# A nanobody against a Haliotis glutathione S-transferase

The target was a glutathione S-transferase 1-like protein from Haliotis (abalone). Its site combined several loops with a helical patch bearing two phenylalanines.

Target sequence: MASYSLLYFNGRGRAEIIRLLFTLKGQDFEDKRVTHETWPAEKPKTPFGQMPVLTIDGKVYTESLAIAKFLAKEFGFYGSTNQEEYEIDQITGMCNDLFTEMVREFFEQDKERKANMTQNLKEKTKPRFVGNLEKILSAKGKGYCIGETLSLGDLVLYDTLDGRVADDIIDKYPNVKAVMNNVRSNDRIKAYLAARVPTPM

Starting nanobody: EVQLLESGGGEVQPGGSLRLSCAASGFTFSKYSMHWYRQAPGKQREWVSTIWPEGYTFYAESVKGRFTISRDNAKNTLYLQMSSLRAEDTAVYYCAREDTKNPGGIVWGQGTLVTVKP

In silico complex, binder last:
Amino acid sequence: MASYSLLYFNGRGRAEIIRLLFTLKGQDFEDKRVTHETWPAEKPKTPFGQMPVLTIDGKVYTESLAIAKFLAKEFGFYGSTNQEEYEIDQITGMCNDLFTEMVREFFEQDKERKANMTQNLKEKTKPRFVGNLEKILSAKGKGYCIGETLSLGDLVLYDTLDGRVADDIIDKYPNVKAVMNNVRSNDRIKAYLAARVPTPM
Amino acid sequence: EVQLLESGGGEVQPGGSLRLSCAASGFTFSKYSMHWYRQAPGKQREWVSTIWPEGYTFYAESVKGRFTISRDNAKNTLYLQMSSLRAEDTAVYYCAREDTKNPGGIVWGQGTLVTVKP
């Protein structure tokens, strides 16, 4: 059996998609966490001074979305055709663009710049983003990124929006909401979410 | 022994304000990130806000623009200034620190109840 060890901060961030992939598969893994105070001692031990880092049987993997794609292919959550892979990659890329903006706002410490970023995200970027997701998903009509089963696209969509985009925005878009509900209702994901310790970001 | 003791909770009208305090002892307060969490009746505990030793502040989406976290390192005290309070802010509020000896764990205070009247 393969041995999996994930190293990240005590938070969702760029690692949660990897945890959700393990969870959906039902694959046990070591979920190693560092704090802001302990990270400086761990940083030089990582390949590039960054996290997440996944170790599989002693081999080291970096870059959260590359790891997520690798695991999704290994676990059968990446589709089976070039078209389906494109559709997952389209959703993943869109979600990464929004997440990058949200991370910039989250770590901004100038009060005026942060307030402007917060307002722009709330009034423009998030509503437009969710509306664009709805257009893509409504053309499919099945409540999934591809086919009729959960895949990487659904997990990335869920993790990007959950607790980061207000419910009153999401509630306007039935197909986006359907994807999020399909993720939440999976038995393994449901159990994981119920047990998950709340963390910043 | 690490101890975190919250105070300042109470009843408030919608749109009102409250300031919570957390007295910390048993560790070098100025060197640690400090957090506020809350738990509404029947719901999971959720993260509210964080302040780093360097003074950087972070907020959950649901409280941005309404809550302000701060600290006084000379008094070993963490604060949460809450304004524009809503019914959904009704919860027990917890002061917290990450457990650096058992990563992934949290050291919790006892909590203080905030009730926003309907």

All structures and binding effects here came from computation, not experiment. Numbering is sequential along each chain and follows no antibody scheme.

At the start, binder W47, W52 and F58 covered target F106 and F107. Binder S33 and E54 hydrogen-bonded to target E37 and H36, respectively, while CDR3 lay against target R33, T35 and T38. Each mutant was built on the working design, the best so far, and compared with it.

## CDR3 and its neighbors near target R33 and E37

When P53E and G104W were modeled, the complex was strongly destabilized. Binder P53 had only grazed target H36 and E37, as binder G104 had target N10 and R33. The mutant could not be placed reliably, leaving the cause unclear.

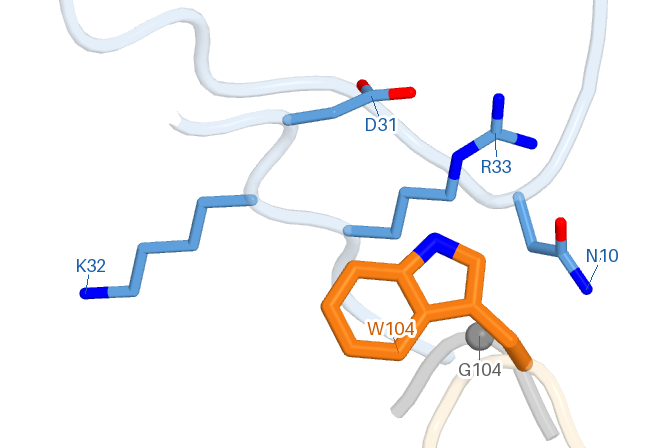
G104W near target N10 and R33, with the old side chain gray, the new one orange and target residues blue. Dashes in these pictures mark polar contacts in a single prediction; the text goes by what most predictions agree on, which may be fewer bonds.

With K31E and G104T, the binder was predicted to outperform the working design. Binder position 31 stayed marginal to target E37, but T104 now rested against target R33, and binder I106 met target V197. This packing may have outweighed the loss of binder Q44's hydrogen bond to target A194 and binder T100's contacts with target T35 and T38. Both swaps were carried forward.

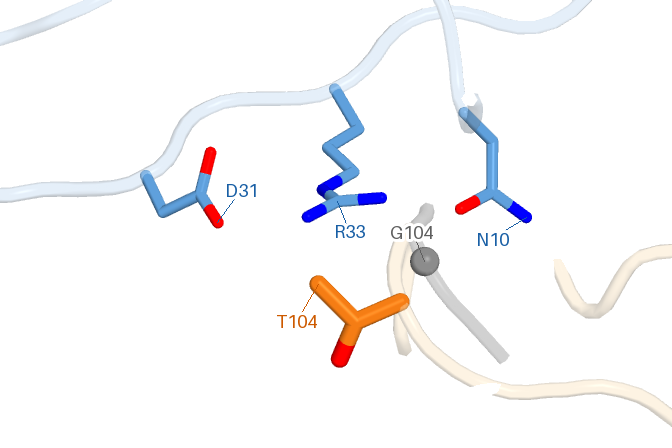
G104T beside target N10, D31 and R33.

## CDR1 and the CDR2 edge at target Q109

E31Y with Y56S greatly weakened predicted binding. Binder E31 had scarcely reached target E37, whereas Y56 had leaned on target Q109. Serine may have been too short to keep that contact, but no dependable structure emerged to check this.

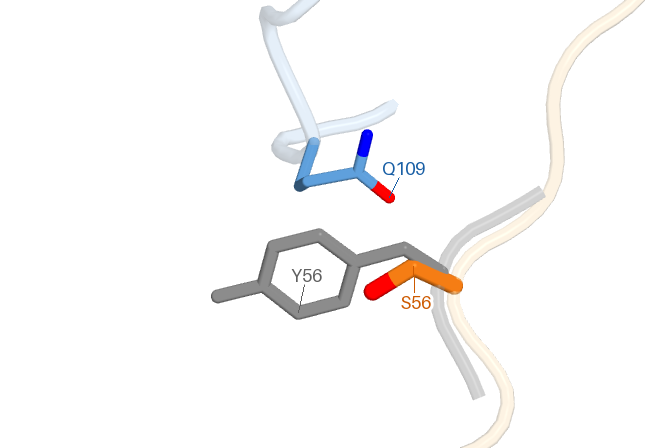
Y56S near target Q109, with the mutant laid onto the earlier pose.

Modeling suggested that, upon Y32H and Y56L, the binder gained affinity. Binder H32, like the tyrosine before it, only brushed target E37, and L56 kept the packing against target Q109, which apparently needed no aromatic ring. Elsewhere, binder E98 gained a hydrogen bond to target N10, while I106 eased off target V197. This mutant became the working design.

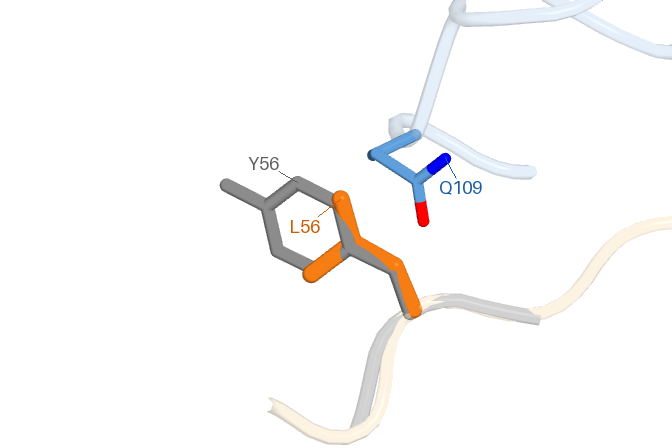
Y56L beside target Q109.

## The target's R33–E37 stretch and phenylalanine patch

Modeling P53L with P103H left the complex much less stable. Binder L53 still packed against target E37, and H103 against target R33. However, binder P103's backbone hydrogen bond to target N10 gave way to a bond with the target R33 backbone, and binder E98 lost its packing on N10. A looser hold on target N10 may have contributed.

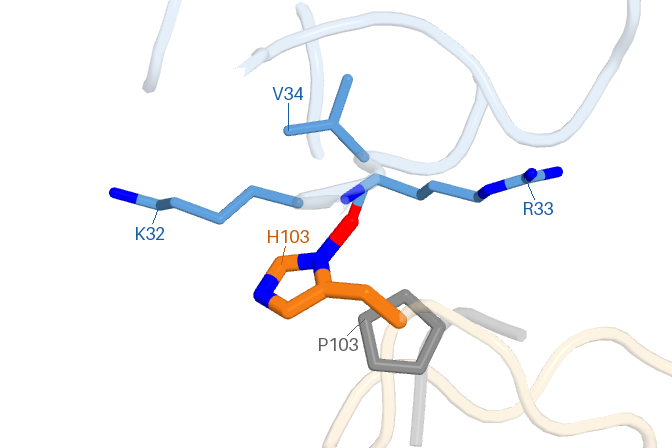
P103H alongside target K32, R33 and V34.

The E31G and E54Y mutant was predicted to fall far short of the working design and had no trustworthy pose. Binder E31 had been peripheral, but E54 had both packed against and hydrogen-bonded to target H36. A bulky phenol was plausibly a poor substitute for that carboxylate.

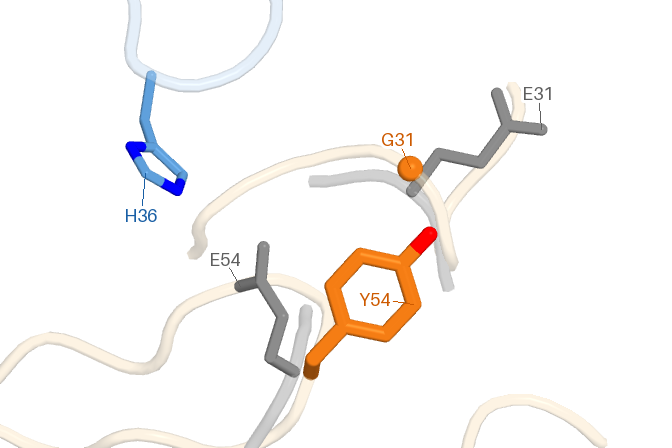
E54Y and E31G, shown with target H36.

W52S with F58L sharply weakened computed binding. Binder W52 had covered target H36 and F107, and binder F58 target F106 and F107. No convincing placement was found for the mutant, perhaps because shrinking both side chains removed too much of the surface that buried those target rings.

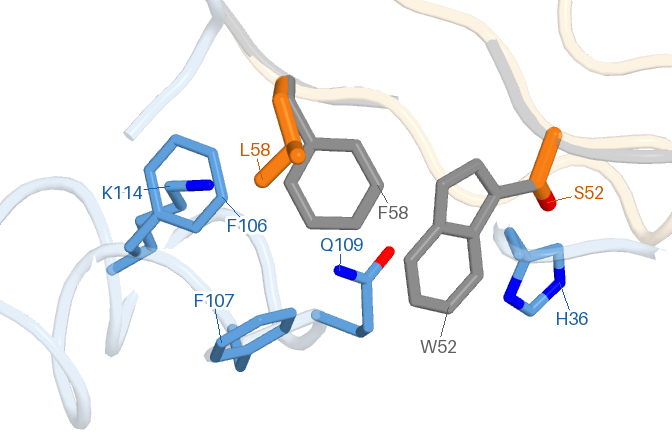
F58L and W52S laid onto the earlier pose, near target H36, F106 and F107.

## Around target K114 and N10

Upon T57V and I106R, the modeled binder lost much of its affinity. Binder position 57 remained at the fringe of target K114. Binder R106 skimmed target N10 and V197, as isoleucine had, and also T199. It brought a charge without an evident partner, and binder W47 lost its packing on target F106; either could have mattered.

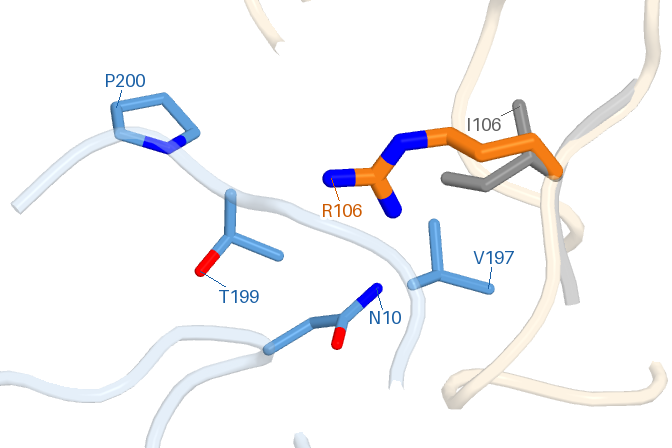
I106R among target N10, V197, T199 and P200.

When T57I and E98Q were modeled, the complex was destabilized. Binder position 57 still hardly reached target K114. Binder Q98 removed a close like charge from beside target E37 and hydrogen-bonded to the target N10 backbone, but lost glutamate's packing on target T35. Neither the charge relief nor renewed contact between binder I106 and target V197 appeared to compensate.

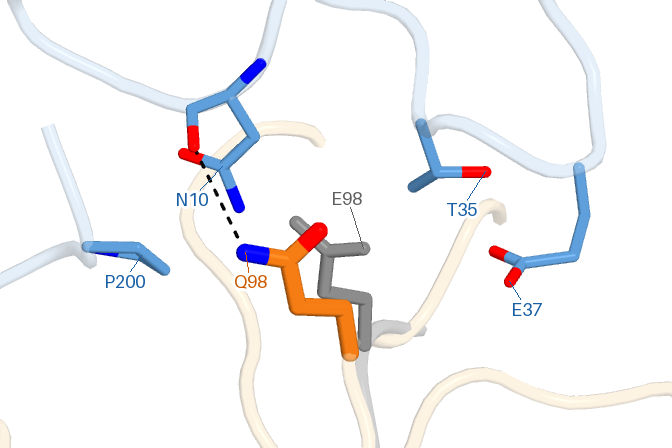
E98Q with target N10, T35, E37 and P200.

With T57D and E98D, the binder was predicted to perform about like the working design, which was retained. Binder D57 made no salt bridge to nearby target K114. Binder D98 kept a hydrogen bond to target N10 and packing on T35, though binder P103 lost its bond to N10. The shorter acid seemed tolerable in this pairing.

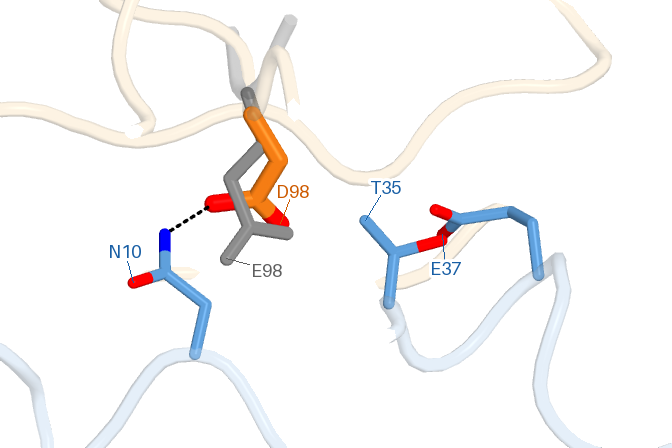
E98D with target N10, T35 and E37.

## The loops facing target H36–T38

P53N with G105N improved predicted binding. Binder P53 had by now settled against target E37, whereas N53 only brushed target H36 and E37. Binder position 105 made no lasting contact before or after. The contacts did not explain the gain. Both swaps joined the working design.

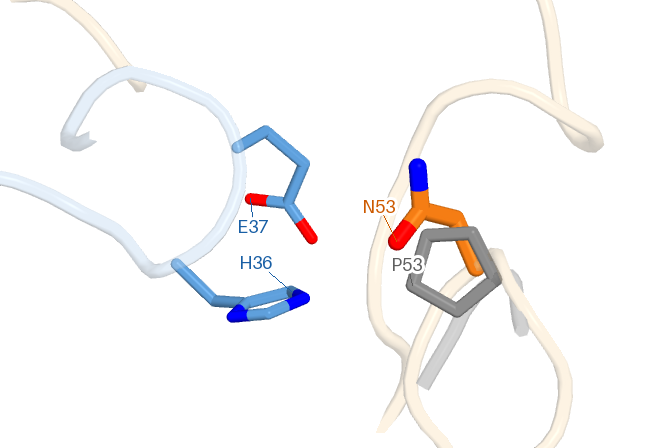
P53N near target H36 and E37.

Modeling suggested that T100D and T104G cost the binder affinity. Binder T100 had returned to target T38, but D100 held no stable contact. Glycine at binder position 104 gave up the packing on target R33, and binder P103 stopped packing on target N10. The thinner CDR3 contact surface was a likely cause.

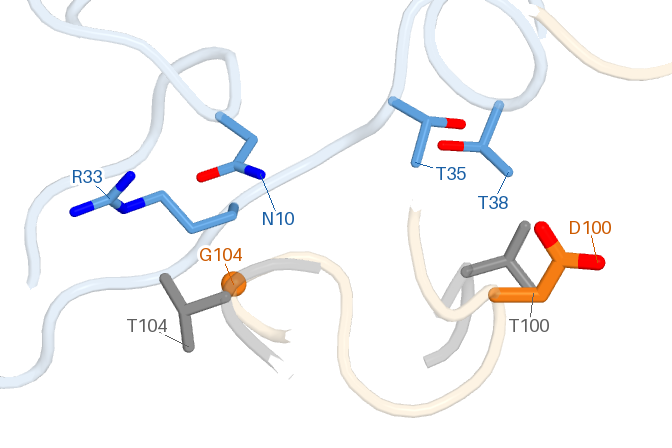
T104G and T100D with target N10, R33, T35 and T38.

## From target Q109 across to N10

Once H35S and L56T were modeled, the complex was greatly destabilized. Binder position 35 lost its faint contact with target P200, binder position 56 left target Q109, and the nanobody shifted on the target. Either smaller side chain could have withdrawn support for the earlier orientation.

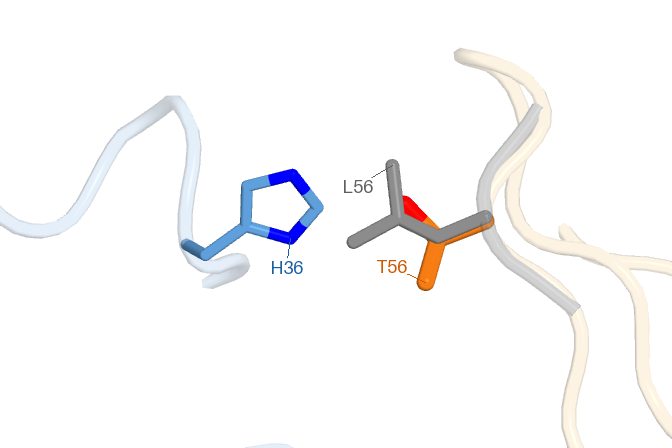
L56T and target H36, with the old binder laid onto the new pose.

The L56Y and E98Q mutant was expected to underperform the working design. Binder Y56 lay against target Q109, as leucine had. Binder Q98 still touched target N10 but lost the hydrogen bond to it and the packing on target T35. Those losses suggested a cause, although the swaps were not separated.

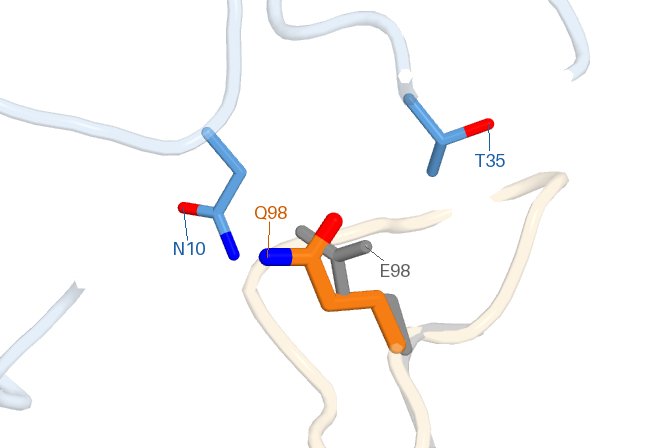
E98Q beside target N10 and T35.

S33R with T57K severely weakened predicted binding, and no reliable pose remained. Binder S33 had hydrogen-bonded to target E37 through both backbone and side chain, while the binder T57 backbone had bonded to target Q109. Despite its complementary charge, arginine may have been too large for the serine's place.

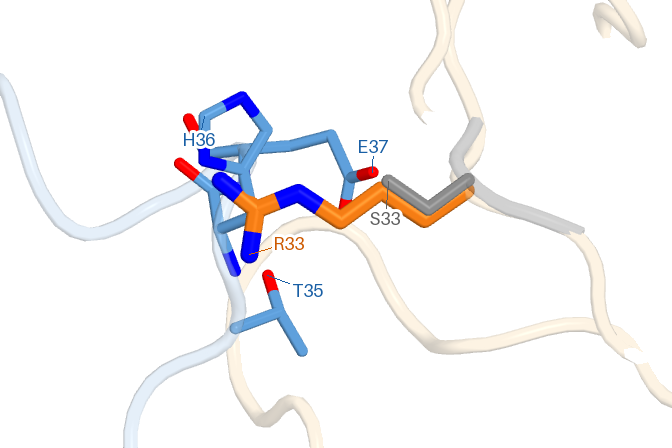
S33R laid onto the earlier pose, near target T35, H36 and E37.

Modeling indicated a large loss of affinity upon W52M and E98Q. Binder M52 kept tryptophan's contact with target H36 but not with F107, and binder Q98 retained only packing on target N10. The drop exceeded those of the other E98Q mutants, hinting that the indole's reach across both target rings mattered.

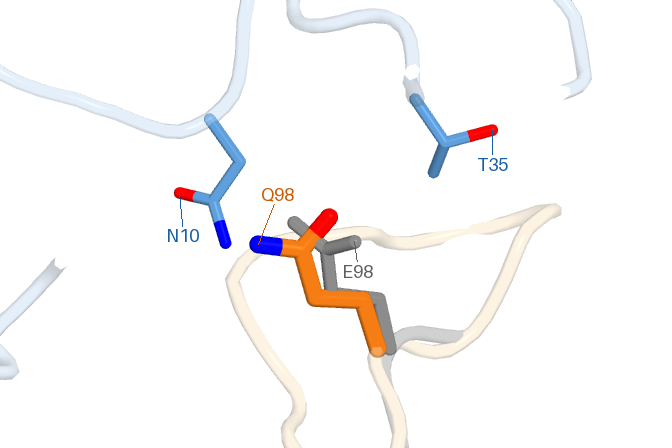
E98Q shown with target N10 and T35.

## The interface as a whole

The best design carried K31E, Y32H, P53N, Y56L, G104T and G105N. It was predicted to bind far better than the starting nanobody, with a confidently modeled interface.

Final sequence: EVQLLESGGGEVQPGGSLRLSCAASGFTFSEHSMHWYRQAPGKQREWVSTIWNEGLTFYAESVKGRFTISRDNAKNTLYLQMSSLRAEDTAVYYCAREDTKNPTNIVWGQGTLVTVKP

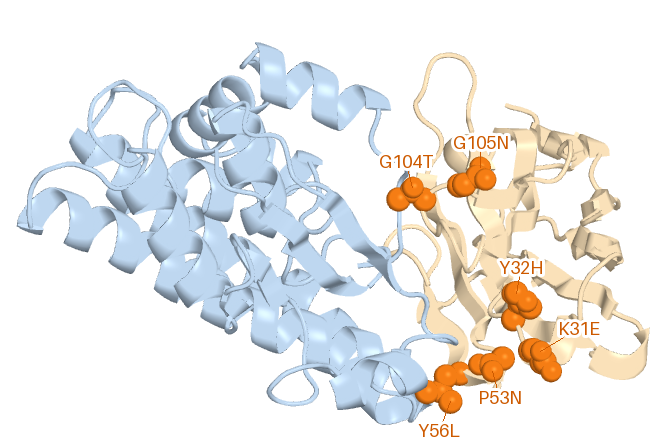
The final complex, with the target pale blue, the binder pale orange and side chains that differ from the start as orange spheres.

Because swaps came in pairs, preferences at single positions remained inferences. The predictions favored an aromatic core of binder W47, W52 and F58 over target F106 and F107, with binder L56 beside it on target Q109. Around that core they favored a small hydrogen-bonding S33 for target E37, E54 for target H36, and an acid at binder position 98 reaching target N10 and T35. Binder P103 and T104 supplied compact packing against target R33. Framework Y37 and K64, never varied, held the target P198 backbone and E105, respectively.

The predictions disfavored pairs that shrank the binder's aromatic core, put serine or threonine at 56, placed glutamine at 98 or removed the CDR3 threonines. They also argued against bulky replacements at binder positions 33, 54, 103 and 104, and arginine at 106.